Mutational analysis of a nanobody designed against ribosomal protein L22

The target is 60S ribosomal protein L22 from Candidatus Bathyarchaeota: MEITVDASELKDEGKEVIQGLADFMKEKTRAEVTNESNKVKVKGETITVTKKYLRVLVKKYLHKAELKEYYRVISGDEDTLKIKERKIEED

The starting binder is a 117-residue nanobody (VHH): QVQLVESGGGLVQAGGSLRLSCAASGIRLHYLFKAWYRQDPGKQRALVARISLSGSTKYDDSVKGRFTISRDNAKNTVHLQMNSLKPEDTAVYYCNAHRRGQGLNYWGQGTQVTVSS

The target site is largely acidic. It includes helical residues Asp12, Glu13, Glu16 and Val17, a segment bearing Leu67, Glu69, Tyr70 and Tyr71, and a stretch from Glu85 to Asp91 in which Ile88 lies among charged neighbours. Numbering is sequential along each chain and follows no antibody scheme. All structures and binding effects described here are computed predictions rather than measurements. Each mutant is compared with the template, the best design up to that point.

1. For Y31V+R99F, predicted binding to the target is much lower. In the template, Tyr31 of CDR1 rests against target Tyr70 and Ile88, while Arg99 of CDR3 forms a salt bridge with target Glu85, hydrogen-bonds to the Tyr70 backbone and contacts Ile88. Phenylalanine cannot supply those polar interactions, but the mutant has no reliable modelled pose, and neither mutation can be blamed alone.

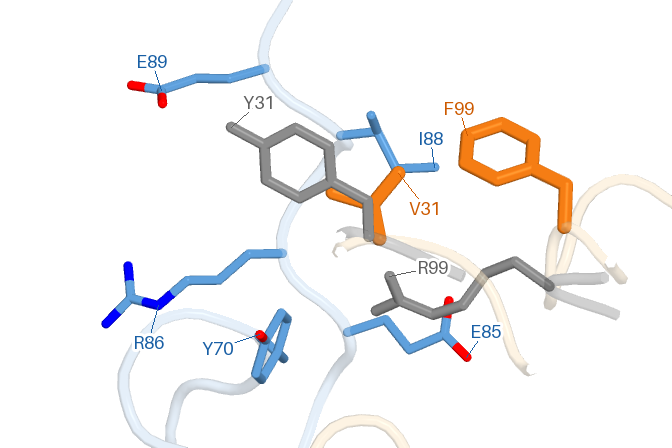
Y31V+R99F overlaid on the template pose, with old side chains gray, new ones orange, and target residues, including Tyr70, Glu85 and Ile88, blue. Throughout, dashed lines are the polar contacts of just the one model drawn; the text counts only contacts that most of the models share.

2. The computed reading of H30R+S56I is a probable gain in affinity. In CDR1, His30 packs and hydrogen-bonds with target Glu69 and Tyr70; Arg30 instead forms a salt bridge with Glu69, plausibly suiting the acidic surface. In CDR2, Ser56 grazes target Glu13, and Ile56 extends this light contact to Glu16 and Val17. Binder Leu104 also meets target Ile88. Both mutations enter the template, their contributions unresolved.

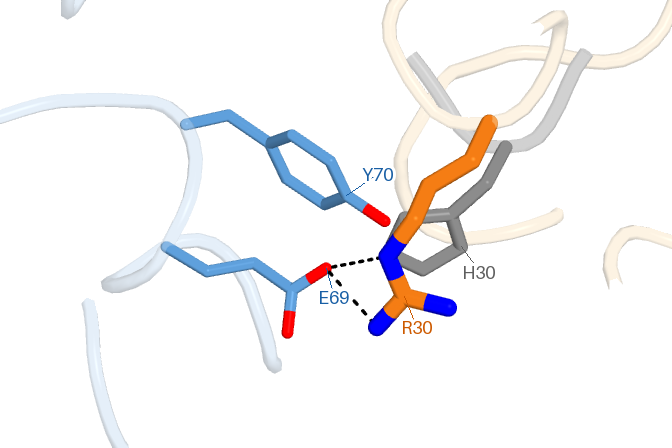
H30R beside target Glu69 and Tyr70.

3. For the R28L+F33V mutant, the predicted strength of binding shrinks. Neither arginine nor leucine at CDR1 position 28 holds a stable target contact. Binder Phe33, however, lies against target Asp12 and Glu13, whereas valine only just reaches Asp12. Reduced packing on the helix is a possible cause, although removing a positive charge may also matter.

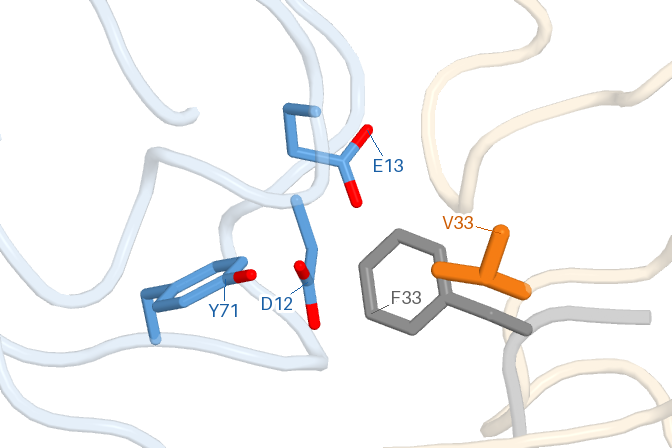
F33V with target Asp12, Glu13 and Tyr71.

4. The R100S+G101S mutant may well bind as tightly as the template, according to the prediction. CDR3 gives up the salt bridge from Arg100 to target Asp12 and the bond from Arg99 to the target Tyr70 backbone. Meanwhile, Ser101 hydrogen-bonds to target Glu85, which glycine only brushes. These changes may offset one another, and the template is retained.

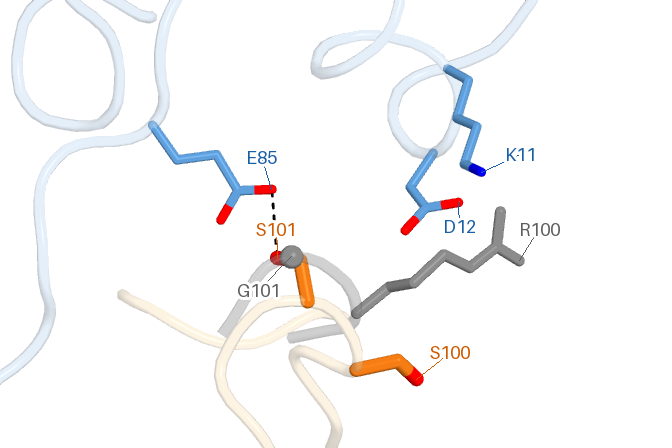
R100S+G101S with target Lys11, Asp12 and Glu85.

5. R30L+F33H is predicted to be strongly unfavorable. Binder Leu30 contacts target Tyr70 but forfeits the Glu69 salt bridge. Binder His33 keeps packing against target Asp12 and hydrogen-bonds to Glu13. New hydrogen bonds from binder His98 and Gly101 apparently do not compensate for the lost charge pair, the replaced phenyl ring, or both.

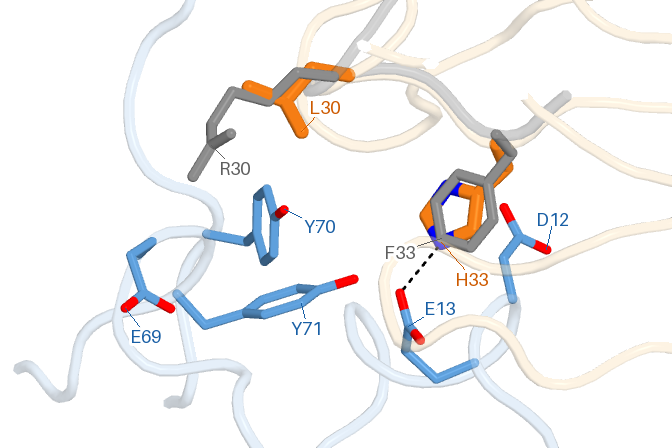
R30L+F33H among target Asp12, Glu13, Glu69 and Tyr70.

6. For L104K, modelled binding is far lower. Leu104 of CDR3 makes a nonpolar contact with target Ile88 in the template, and the mutant cannot be placed with confidence. A charged amine may be poorly tolerated here, suggesting that an acidic target does not reward positive charge everywhere.

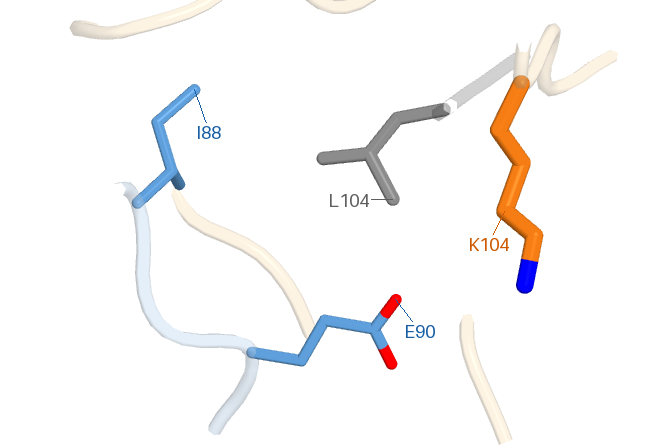
L104K superimposed on the template pose near target Ile88 and Glu90.

7. The prediction for F33P+G101R points to a large loss in affinity. Proline removes the binder ring that covers target Asp12 and Glu13, and arginine adds bulk where binder Gly101 skims target Glu85. Either could disturb the loop backbones, but no dependable pose is available to distinguish them.

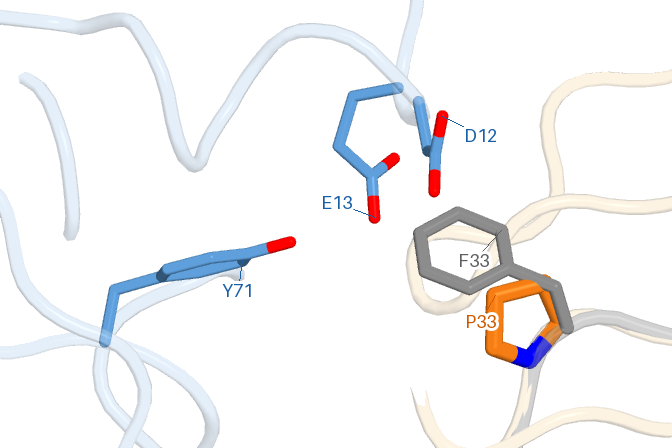
F33P overlaid on the template pose beside target Asp12, Glu13 and Tyr71.

8. For the G26A+I56K mutant, the expected strength of binding shrinks sharply. Template Gly26, in CDR1, shares a main-chain hydrogen bond with target Asp91, and Ile56 lightly touches target Glu13, Glu16 and Val17. Lysine might seem suited to those glutamates, yet the mutant's placement is uncertain, and the contacts do not explain the loss.

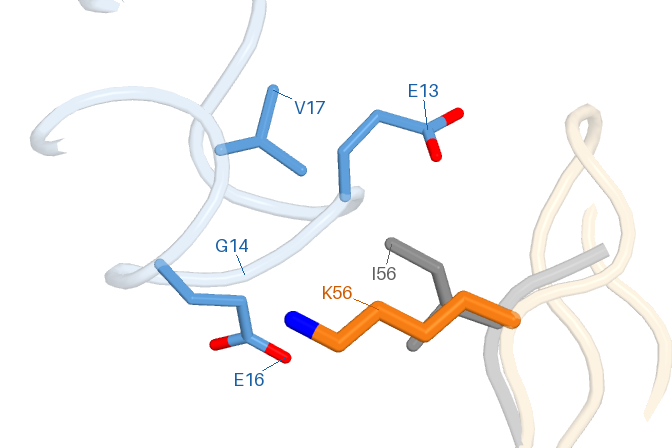
I56K laid onto the template pose near target Glu13, Glu16 and Val17.

9. F33W+I56L is predicted to bind much less tightly than the template. Binder Trp33 still covers target Asp12 and Glu13, and Leu56 remains peripheral. However, binder Arg50 and Gln102 lose their hydrogen bonds to the backbones of target Asp12 and Ile88, respectively. The larger ring may alter how the binder sits, though its effect is not isolated here.

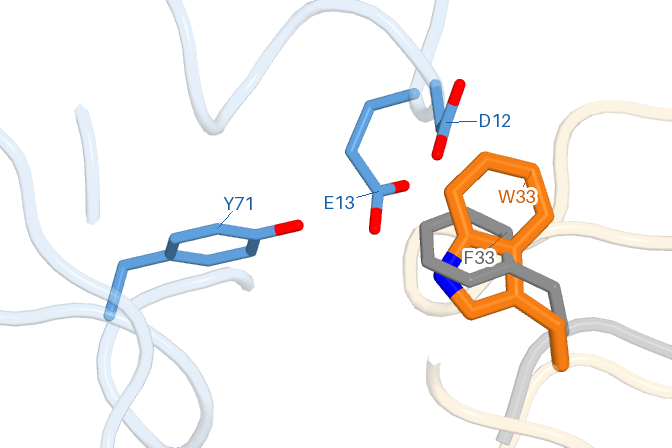
F33W against target Asp12, Glu13 and Tyr71.

10. L53P is computed to be highly unfavorable. Leu53 of CDR2 links two parts of the target: its backbone hydrogen-bonds to Glu13 while its side chain lies against Tyr70 and Tyr71. Proline has no amide hydrogen to donate and a shorter reach, so it may compromise both roles. No credible pose emerges.

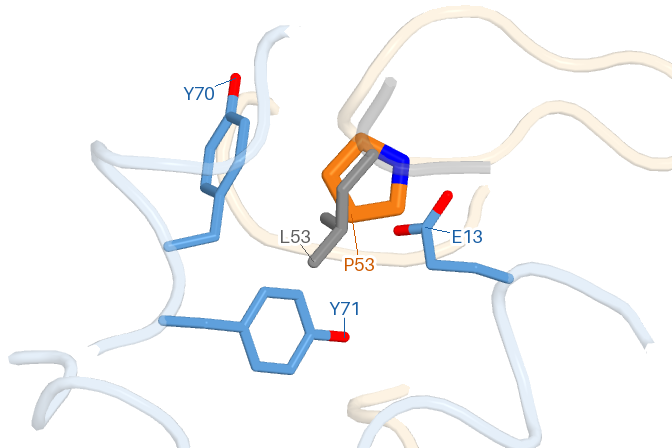
L53P superimposed on the template pose with target Glu13, Tyr70 and Tyr71.

11. For I56S+R100P, predicted binding is lower. Restoring binder Ser56 withdraws the light contacts with target Glu16 and Val17, and Pro100 only grazes target Asp12 in place of a salt bridge. Because mutant 4 tolerates losing that bridge, albeit with possible compensation, proline's rigidity or the missing isoleucine may be responsible.

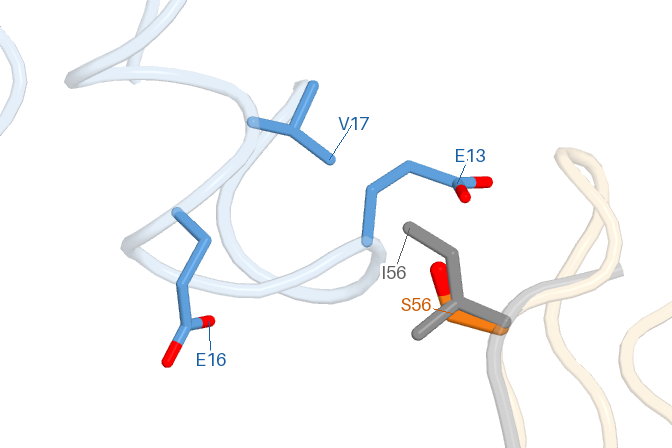
I56S near target Glu13, Glu16 and Val17.

12. The modelled result for F33W+R50K is a probable large loss in affinity. In the template, Phe33 and CDR2 Arg50 both engage target Asp12, through packing and a hydrogen bond to its backbone, respectively. A bulkier ring combined with a shorter donor could disrupt this arrangement, although the mutant's binding geometry is unresolved.

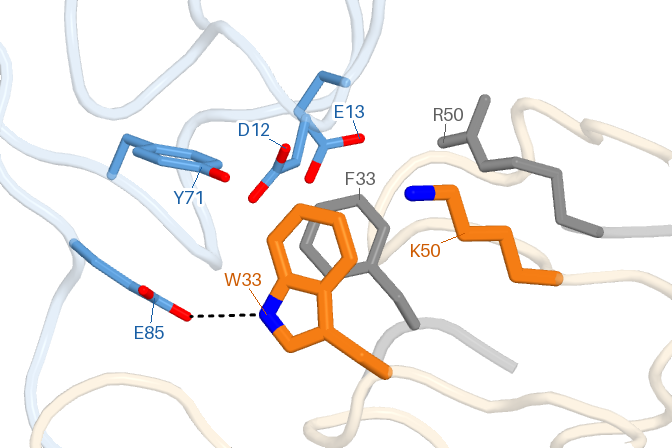
F33W+R50K with target Asp12, Glu13, Tyr71 and Glu85.

13. For the L53Y mutant, computed binding strength falls steeply. Unlike proline, tyrosine retains the backbone amide with which binder Leu53 can bond to target Glu13, yet it also yields no reliable pose. The side chain therefore seems important, perhaps because the space beside target Tyr70 and Tyr71 fits leucine better than a long, rigid ring.

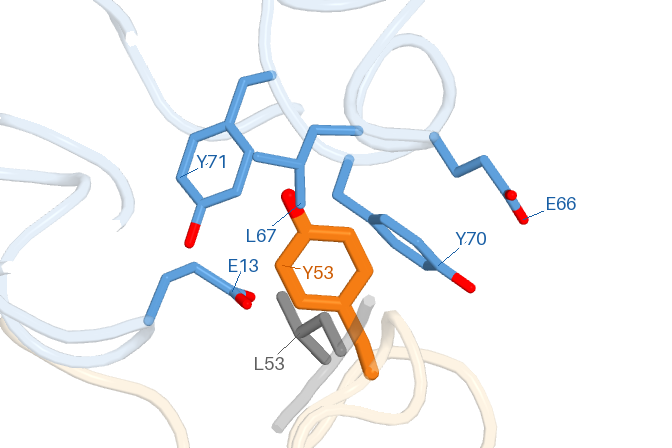
L53Y overlaid on the template pose among target Glu13, Leu67, Tyr70 and Tyr71.

14. By prediction, Y31N+S52A may well bind more tightly than the template. Binder Asn31 keeps the contact with target Ile88 but releases Tyr70, and CDR2 Ala52 stays against target Glu13 without serine's hydrogen bond. New hydrogen bonds join the binder Arg30 backbone to target Tyr70, and binder Arg50 to the target Glu13 backbone, so smaller side chains may let their neighbours settle. Binder Leu104 leaves target Ile88, suggesting that this contact is dispensable. Both mutations are carried forward.

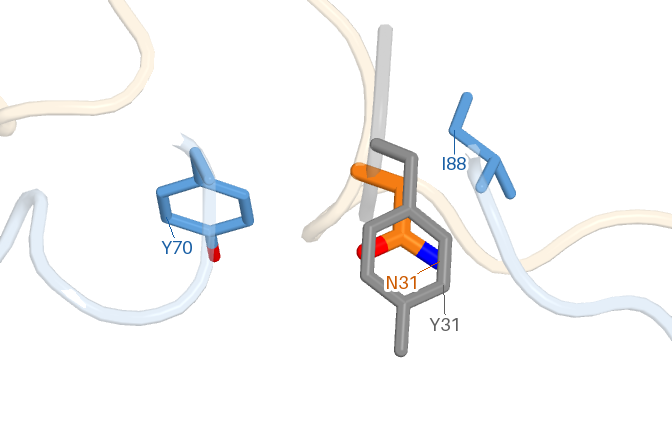
Y31N beside target Tyr70 and Ile88.

15. L53Y+R99M is strongly unfavorable in the prediction, with no trustworthy pose. Tyrosine again replaces the binder leucine facing target Tyr70 and Tyr71, while neutral methionine cannot reproduce the salt bridge from binder Arg99 to target Glu85. Since L53Y alone is very damaging on the previous template, the cost of R99M remains unknown.

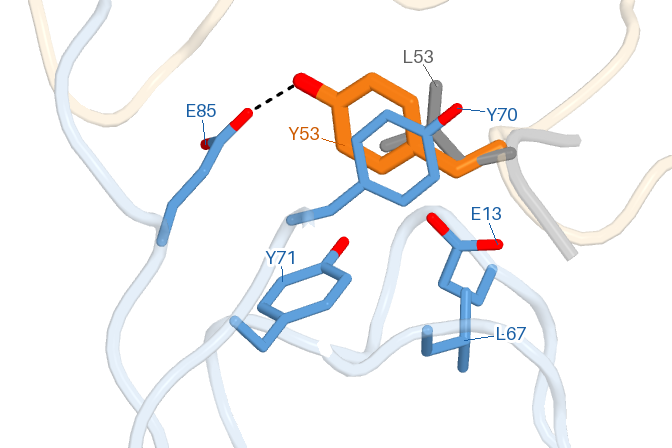
L53Y with target Glu13, Leu67, Tyr70 and Tyr71.

16. For S54Y, expected binding is much lower. Ser54 of CDR2 hydrogen-bonds to target Glu13 through both backbone and hydroxyl, and sits against target Leu67. Tyrosine carries its hydroxyl much farther out and probably crowds this position, although the modelled complex is too uncertain to confirm it.

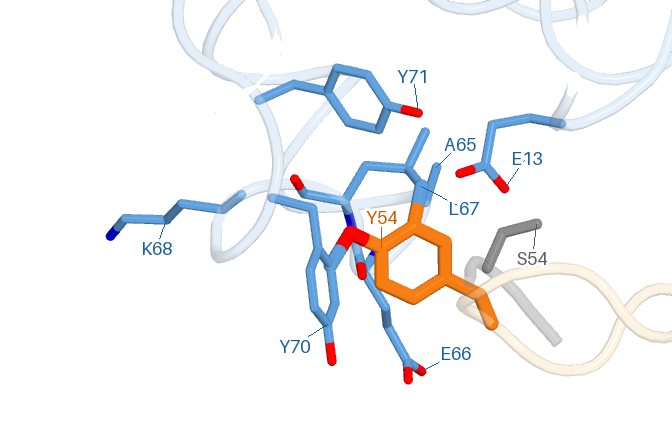
S54Y among target Glu13, Ala65, Leu67 and Tyr70.

17. The computed reading of L32Y is a probable gain in affinity. Leu32 of CDR1 scarcely reaches target Ile88, whereas tyrosine packs against Ile88 and Glu90 and hydrogen-bonds to the latter. A ring tipped with a hydroxyl appears well matched to this mixed nonpolar and acidic patch. The binder Arg28 backbone also bonds to target Glu90, although binder Arg99 loses its bond to the target Tyr70 backbone. L32Y joins the template.

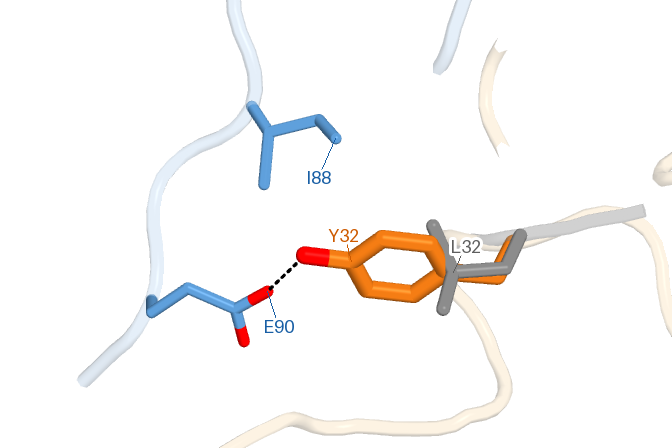
L32Y beside target Ile88 and Glu90.

18. For the L53Q mutant, predicted binding strength drops greatly. Glutamine is close to leucine in size but presents a polar amide where binder Leu53 meets target Tyr70 and Tyr71. No convincing pose is found. Together with the proline and tyrosine results, this suggests a need for both leucine's shape and its hydrophobicity.

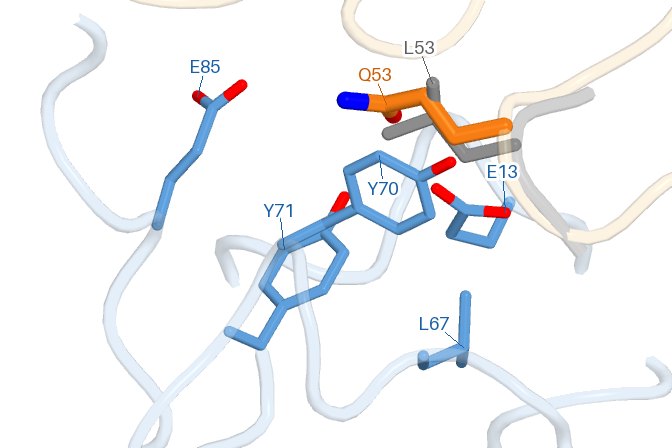
L53Q with target Glu13, Leu67, Tyr70 and Tyr71.

19. Taken alone, F33W is expected to bind less tightly than the template. Binder Trp33 preserves phenylalanine's packing and adds hydrogen bonds to target Glu13 and the Asp12 backbone, while binder Gln102 loses its packing against target Glu85. The contacts do not readily explain the decline, which cautions against equating added hydrogen bonds with improvement. Phe33 is retained.

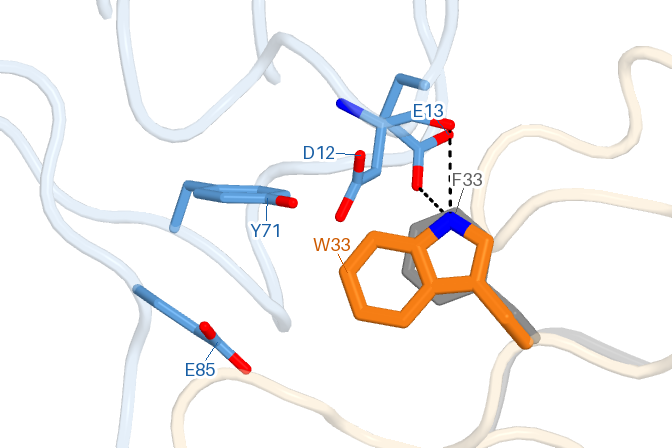
F33W with target Asp12, Glu13, Tyr71 and Glu85.

The best design carries H30R+Y31N+L32Y+S52A+S56I, has a confidently modelled interface, and is predicted to bind far better than the starting nanobody.

Its sequence is: QVQLVESGGGLVQAGGSLRLSCAASGIRLRNYFKAWYRQDPGKQRALVARIALSGITKYDDSVKGRFTISRDNAKNTVHLQMNSLKPEDTAVYYCNAHRRGQGLNYWGQGTQVTVSS

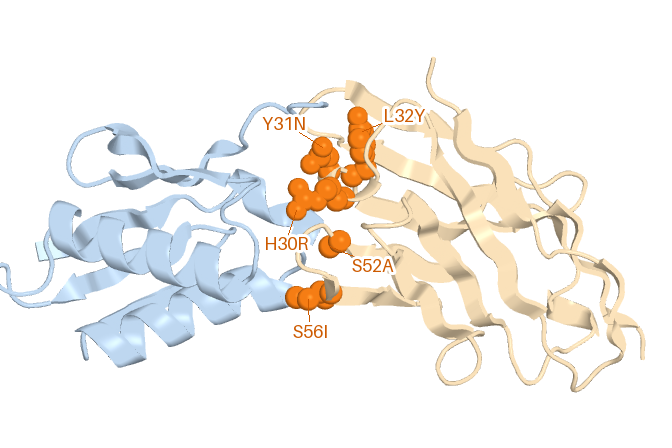
The whole final complex, with the target pale blue, the binder pale orange, and side chains that differ from the start as orange spheres.

The predictions favor a binder that engages all three parts of the site. Around target Asp12 and Glu13, they prefer phenylalanine at binder position 33, a small residue at 52, and a compact hydrogen-bonding serine at 54. Hydrophobic Leu53 connects this region to target Tyr70 and Tyr71, while binder Ile56 rests against target Glu16. Along the target's terminal stretch, binder Tyr32 supplies a ring and hydroxyl for Ile88 and Glu90, the only gain traced to a single mutation. Binder Ile27 and Asn31 add packing there, and Gln102 offers an amide to the backbone of target Arg86 and Ile88.

Positive charge appears most useful where it has a defined partner. Binder Arg28, Arg30, Arg99 and Arg100 pair with target Asp91, Glu69, Glu85 and Asp12, respectively, although Arg100 can give way to serine when G101S accompanies it.

The predictions disfavor proline, tyrosine or glutamine at binder position 53, tyrosine at 54, lysine at 104 and tryptophan at 33. Valine, histidine and proline at 33 also fare poorly, though only paired mutants test them. Overall, predicted affinity seems to depend more on the local fit of each side chain than on added charge, bulk or hydrogen bonds.